Designing a minibinder against a phasin

The target is a phasin family protein from a species of Alkalilimnicola.

Target sequence: MVANPTLRSVSMYQDQLKNVTKQLADATAPAKQLGALMVENLEKLSAFQLETAKSCAELNLQQLRAALEVRDAKSLQAFVSQQQKVAGELNEKLSADVKTLSGLGEKFGSELQKITKDSLARAGKAA

Starting binder: SSDDEEEEEALEALKALKERLKRGLSALESLKERADDDDDDDDDGSIDKAVIKMLLKMRALRFEQNIFIYDAVEAIVA

Predicted complex (target, then binder):
């Protein structure tokens, strides 16, 4: 098969375009994986923030309603006892929130490490 | 009378809770101020800092609301 010089030049140009396209895909794969990880973590953080805000609002409204029931020394004493109990429950919730945030951070770090390993394996394969 | 003593004890306990909240609010304001200074040069991806700032804001708002409620209860009892 004898290649026409013009057809050979077109074929080499097509090969160069194919190679550049593959290089661009390989160069962007880690960025796409990182972007997907960032979106996933933003979704989890947003859900956590919304749930925390909802719980906070419900508790504040409950406390306001309890304050409206204060009329005498006995009901004042009951209100203060309830507020001391709520303060303890808030400390427990804060500890749980810190644990939740720590868990999200550990999962993010583990998934980031996986992206790094995949990138190194891809680079070793290409070598 | 014993009713008056119970009211005084409850008011003192409420004042103690309010003072703890005021001290906590001052501490949160200090932490928020430091977080804003650090945010000045660190735009590039501490999701942890953004979440921490949000938690500090939510906690400060809750302390302010509780102080308002406790002030209102003290006024009702007075």
């Amino acid at each position: 098969m004898v290649a026409n010089p013009t057809l050979r030049s077109v074929s080499m140009y097509q090969d160069q375009l194919k190679n550049v396209t593959k290089q661009l895909a390989d160069a962007t794969a880690p960025a796409k994986q990182l972007g997907a990880l960032m979106v996933e973590n933003l979704e989890k953080l947003s859900a956590f923030q919304l749930e925390t805000a909802k719980s906070c609002a419900e508790l504040n409204l409950q406390q306001l309603r309890a304050a409206l029931e204060v009329r005498d020394a006995k009901s004042l004493q009951a209100f203060v006892s309830q507020q001391q109990k709520v303060a303890g429950e808030l400390n427990e919730k804060l500890s749980a929130d810190v644990k939740t945030l720590s868990g999200l951070g550990e999962k993010f770090g583990s998934e980031l490490q996986k992206i790094t390993k995949d990138s190194l394996a891809r680079a070793g394969k290409a070598a | 009378s014993s009713d008056d003593e119970e009211e005084e004890e409850a008011l003192e306990a409420l004042k103690a809770l309010k003072e703890r909240l005021k001290r906590g609010l001052s501490a949160l304001e200090s932490l928020k101020e430091r977080a804003d200074d650090d945010d000045d040069d660190d735009d590039d991806g501490s999701i942890d800092k953004a979440v921490i700032k949000m938690l500090l804001k939510m906690r400060a708002l809750r302390f302010e609301q509780n102080i308002f409620i406790y002030d209102a209860v003290e006024a009702i009892v007075a």

Nothing here was tested in a laboratory: all structures and effects on binding are computed predictions.

1. What happens with Y70N/I76H, both in the binder's second helix? Result: the variant ranks lower and is dropped. Y70 rests against target F79 and Q83 and hydrogen-bonds to Q83, while I76 has no stable partner. The variant cannot be placed with confidence. Trading a large ring for a small polar group may be the cost, but the two substitutions are not separated.

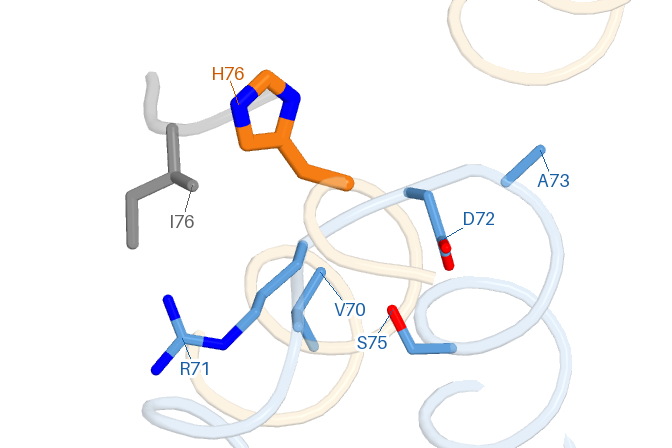
I76H is overlaid on the earlier pose near target V70, R71 and D72, with the old side chain gray, the new one orange and target residues blue. Throughout, dashed lines are the polar contacts of just the one model drawn; the text follows the consensus of the predictions, so the two can differ.

2. How does Q65E, in the second helix, compare with the start? Result: it ranks higher and becomes the running best. Glutamine and glutamate both hydrogen-bond to target N60. The substitution adds a negative charge but keeps the same partner, so the contacts do not explain the gain.

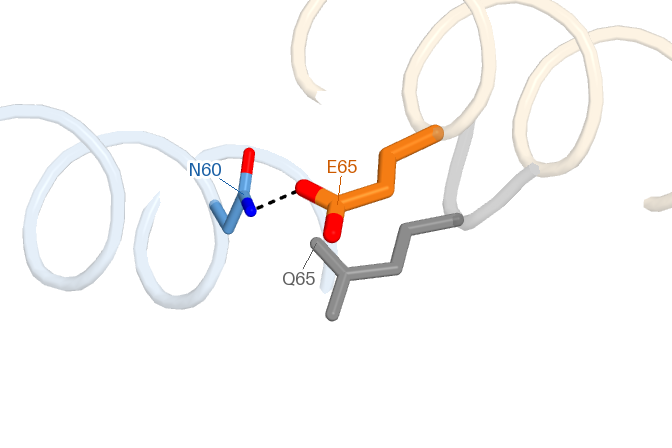
Q65E is shown beside target N60.

3. What about A13W/L14F in the first helix, combined with D44E/R59M in the loop and second helix? Result: the variant ranks far worse and is discarded. In the running best, A13 grazes target V80 and Q84, L14 sits against V80, and D44 has no steady partner. R59 forms a salt bridge with target D97 and lies against L94 and the like-charged K93. The variant has no reliable pose. Crowding near V80 and loss of the salt bridge are both plausible causes.

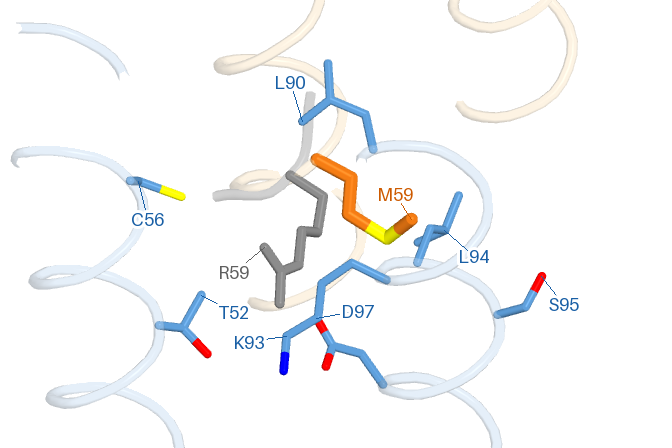
R59M is overlaid on the earlier pose near target K93, L94 and D97.

4. How does E6D/L21Y/L28Y/Y70F, spanning both helices, fare? Result: it ranks about the same, so the running best stays. D6 only brushes target A73 and Q77. Y21 adds target L90 to its contact with A87, while Y28 has less contact with L94 than leucine did. F70 still meets target F79 and Q83 but lacks the hydroxyl that bonded to Q83, and binder N66 gains a hydrogen bond to target Q63. Gains and losses may cancel.

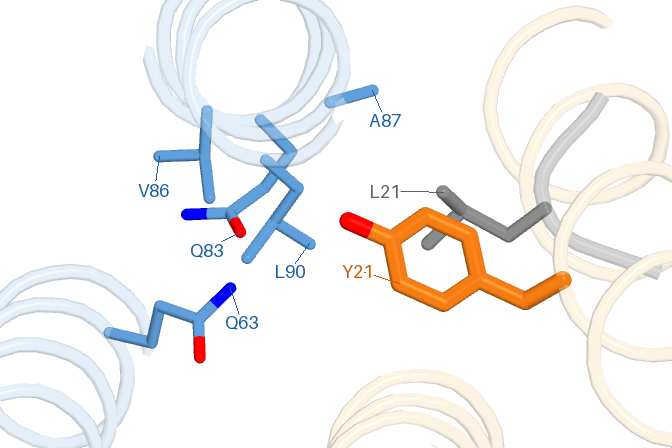
L21Y is shown with target A87 and L90.

5. What does R62Y do, midway along the second helix? Result: the predicted effect is negative, and R62 stays. Arginine lies against target C56, L59 and L90, whereas the tyrosine variant yields no trustworthy pose. A broad, rigid ring may fit poorly where a flexible chain can adapt.

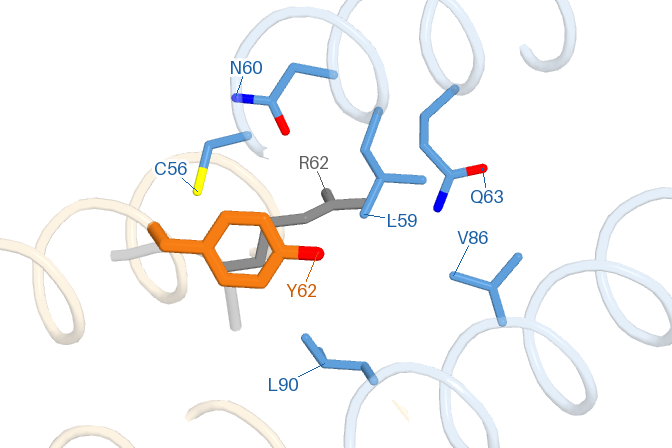
R62Y is shown among target C56, L59, N60 and L90.

6. And V73E, late in the second helix? Result: it is predicted to bind far worse and is set aside. V73 nestles against target A67 and F79, and with glutamate the placement of the binder becomes uncertain. Burying a charge against nonpolar side chains is costly, which probably explains the drop.

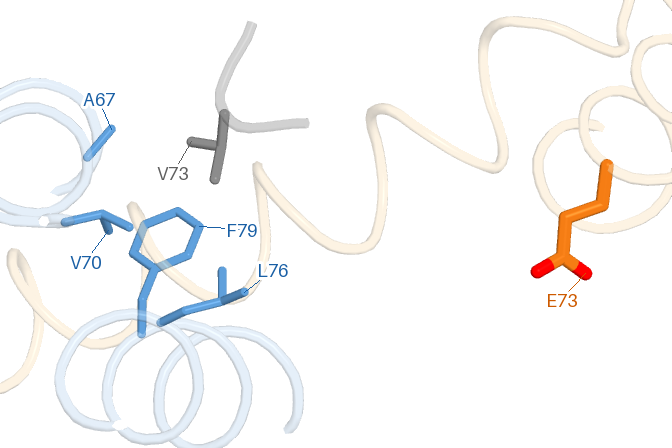
V73E is overlaid on the earlier pose near target A67, V70 and F79.

7. What follows from E6L, near the start of the first helix? Result: the ranking is essentially unchanged, and E6 stays. Glutamate hardly reaches target A73, while leucine settles against both A73 and Q77. Extra contact at this end of the interface seems to count for little.

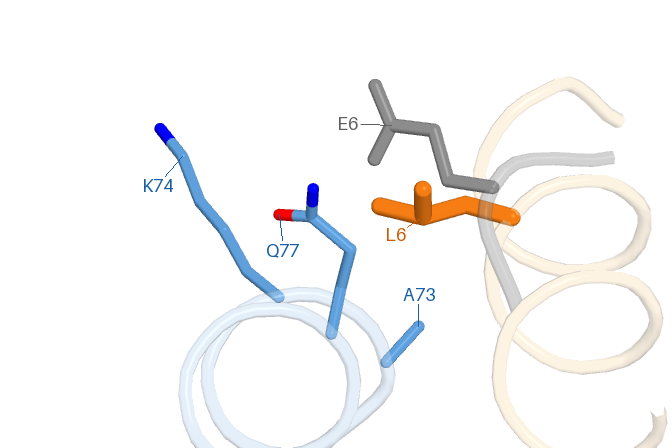
E6L is shown with target A73, K74 and Q77.

8. How does L55E/V77A, in the second helix, compare? Result: it ranks worse and is not kept. L55 contacts target F48 and L101; E55 keeps the first and swaps the second for T52, putting a charge beside an aromatic ring. A77 only skims target L76, which valine meets firmly. Either loss of nonpolar packing could be responsible.

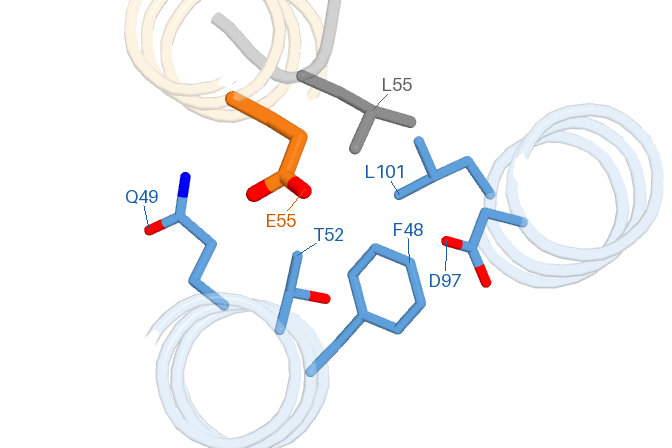
L55E is shown with target F48, T52 and L101.

9. What does D48F/R62N do in the same helix? Result: the variant ranks better and is the new running best. Where D48 just grazes target F108, the binder's new F48 contacts target N41, L45, L104, G105 and F108. N62 keeps target C56 and L90 but gives up L59, and binder N66 and I69 pick up target Q63. A ring covering a largely hydrophobic patch is an appealing explanation, though neither substitution is tested alone.

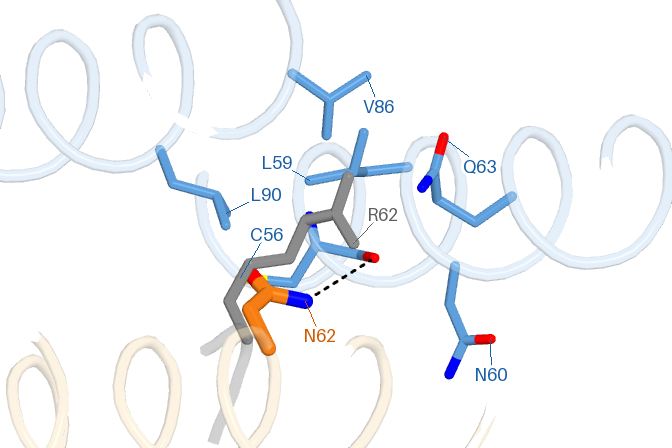
R62N is shown among target C56, L59, N60 and L90.

10. What about L14I, in the first helix? Result: it ranks far lower, and leucine is retained. L14 leans on target V80, but the isoleucine variant has no dependable pose. The two residues are isomers, so shape is the likely issue: isoleucine branches next to the backbone and may not fit the same space.

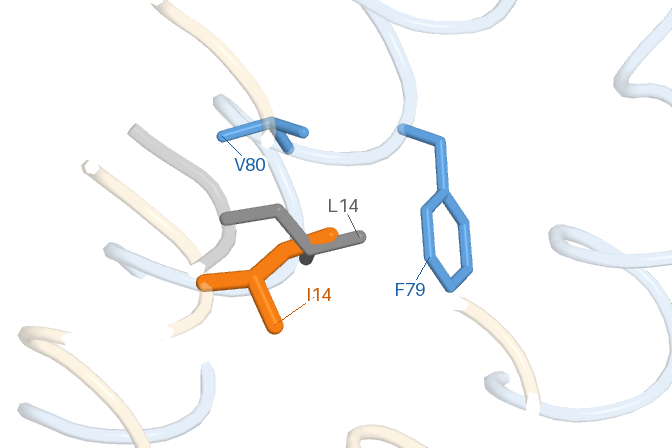
L14I is shown with target F79 and V80.

11. How does E65V fare in the second helix? Result: the predicted effect is positive, and V65 is carried forward. Glutamate's hydrogen bond to target N60 gives way to valine packing against that residue, and binder F48 gains target L101. Since valine improves on glutamate, which improved on glutamine, a hydrogen bond from this position appears dispensable.

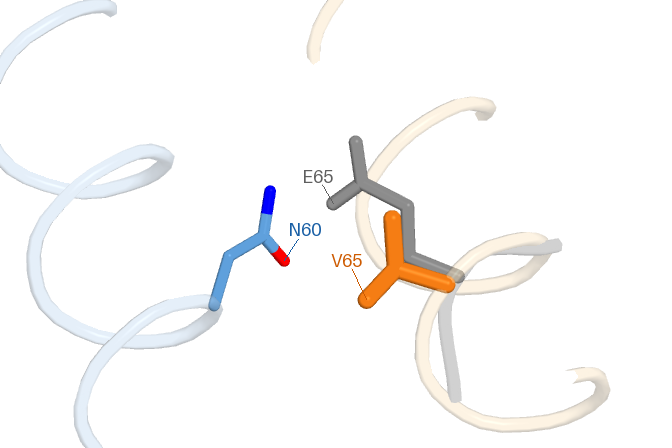
E65V is shown beside target N60.

12. What happens with N62L, one helical turn earlier? Result: it is predicted to bind worse, so N62 remains. In the running best, N62 touches target C56 and L90 and hydrogen-bonds to N60 and the backbone of C56. Leucine meets L59 and L90 but can make neither bond. Binder I47 and M54 gain contacts, while R20 and L21 lose target A87 and L28 loses L94. A small polar side chain seems to suit this spot.

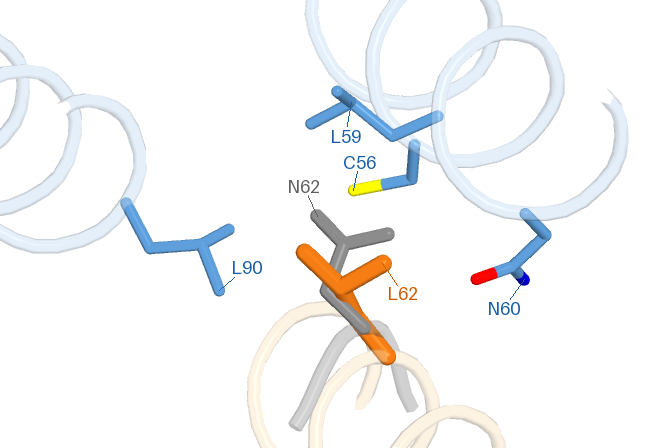
N62L is shown with target C56, L59, N60 and L90.

13. What does L55I do in the second helix? Result: it ranks higher and takes over as the running best. Leucine contacts target F48, T52, D97 and L101; isoleucine contacts target F48 and Q49. Binder F48 shifts from target L101 and G105 to M38 and L42, binder L21 gains L90, and binder R59 loses C56. The benefit may come from a resettling of the binder, since position 55 itself has fewer partners.

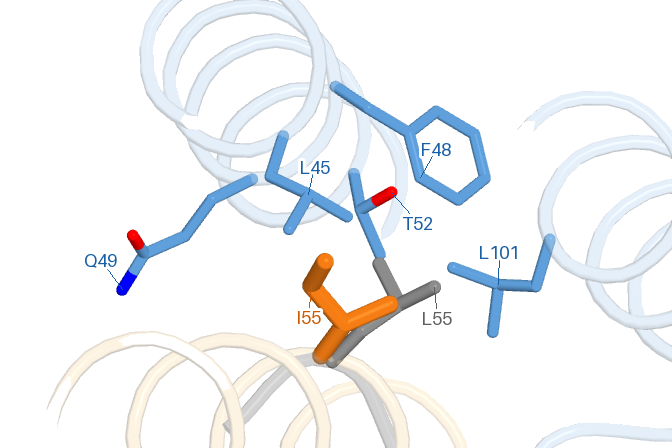
L55I is shown with target F48, Q49 and L101, the old binder overlaid on the new pose.

14. How does L21V/G24L/Y70I/I76R, spanning both helices, compare? Result: the variant ranks better, and all four substitutions are carried forward. V21 keeps target L90 but leaves A87. L24 packs against target L90 and N91, where glycine offered no side chain. I70 retains only its packing on target Q83, while binder L14 gains F79 and Q83. Binder N66 moves its hydrogen bond from target Q63 to Q83, and N62 loses L90. R76, unlike isoleucine, hydrogen-bonds to the backbone of target A67 and V70, where a helix gives way to a loop. No single substitution can be credited.

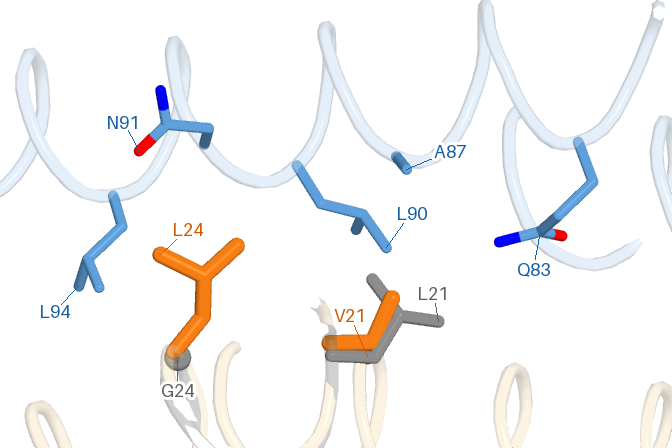
L21V and G24L are shown with target A87, L90 and N91.

15. What follows from S30A in the first helix with M58E/N62R/R76I in the second? Result: the predicted effect is strongly negative, and the variant is dropped. Position 30 has no steady target contact either way. E58 exchanges methionine's packing on target T52 and A53 for a hydrogen bond to Q49. R62 keeps target C56 but loses the bond to N60, and I76 loses both backbone bonds. Contacts elsewhere are reshuffled, and any of these losses may contribute.

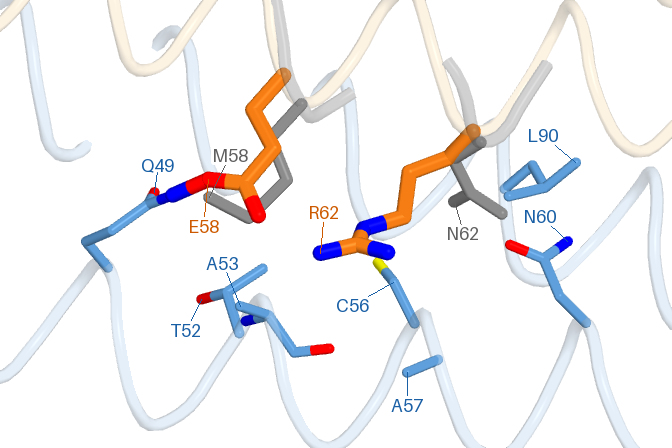
N62R and M58E are shown with target Q49, T52, C56 and N60.

16. What about K49N, early in the second helix? Result: it ranks lower and is not kept. Lysine has no lasting target contact, while asparagine touches target Q14. Binder L31 gains target L7 and I55 gains T52, but binder L11 loses L76 and binder F48 loses F108. Those hydrophobic losses may outweigh the additions, though the cause is unclear.

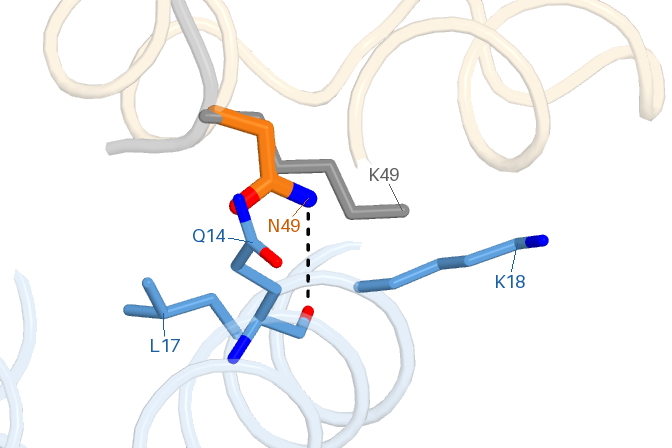
K49N is shown with target Q14, L17 and K18, the old binder overlaid on the new pose.

The best design overall is variant 14. It carries L21V/G24L/D48F/L55I/R62N/Q65V/Y70I/I76R, ranks far above the start and has a confidently predicted interface.

Final binder: SSDDEEEEEALEALKALKERVKRLLSALESLKERADDDDDDDDDGSIFKAVIKMILKMRALNFEVNIFIIDAVEARVA

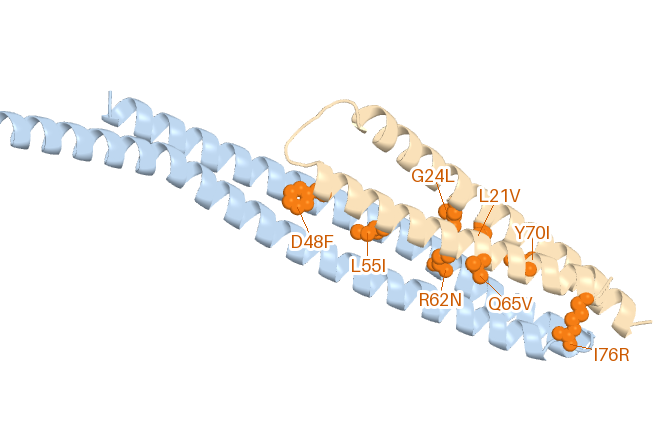
The final complex has the target in pale blue, the binder in pale orange and side chains that differ from the start as orange spheres.

The predictions favor a long, mostly nonpolar face built from both binder helices. In the first, leucine at 14 meets target F79, V80 and Q83, while V21 and L24 cover target L90. In the second, they favor phenylalanine at 48 against target M38, L42, L45 and F108, isoleucine at 55 against target F48, and valines at 65 and 73 against target N60 and F79, respectively.

The favored design also has a few well-placed polar groups: R59 pairs with target D97, N62 bonds to N60, N66 to Q83, and R76 to the backbone of A67 and V70. Of these, only position 62 is tested by single substitutions.

The predictions argue against glutamate at 73, isoleucine at 14, tyrosine or leucine at 62 and asparagine at 49. Glutamate at 55 or 58 is also suspect, though seen only in combinations, and added packing at position 6 brings no predicted gain.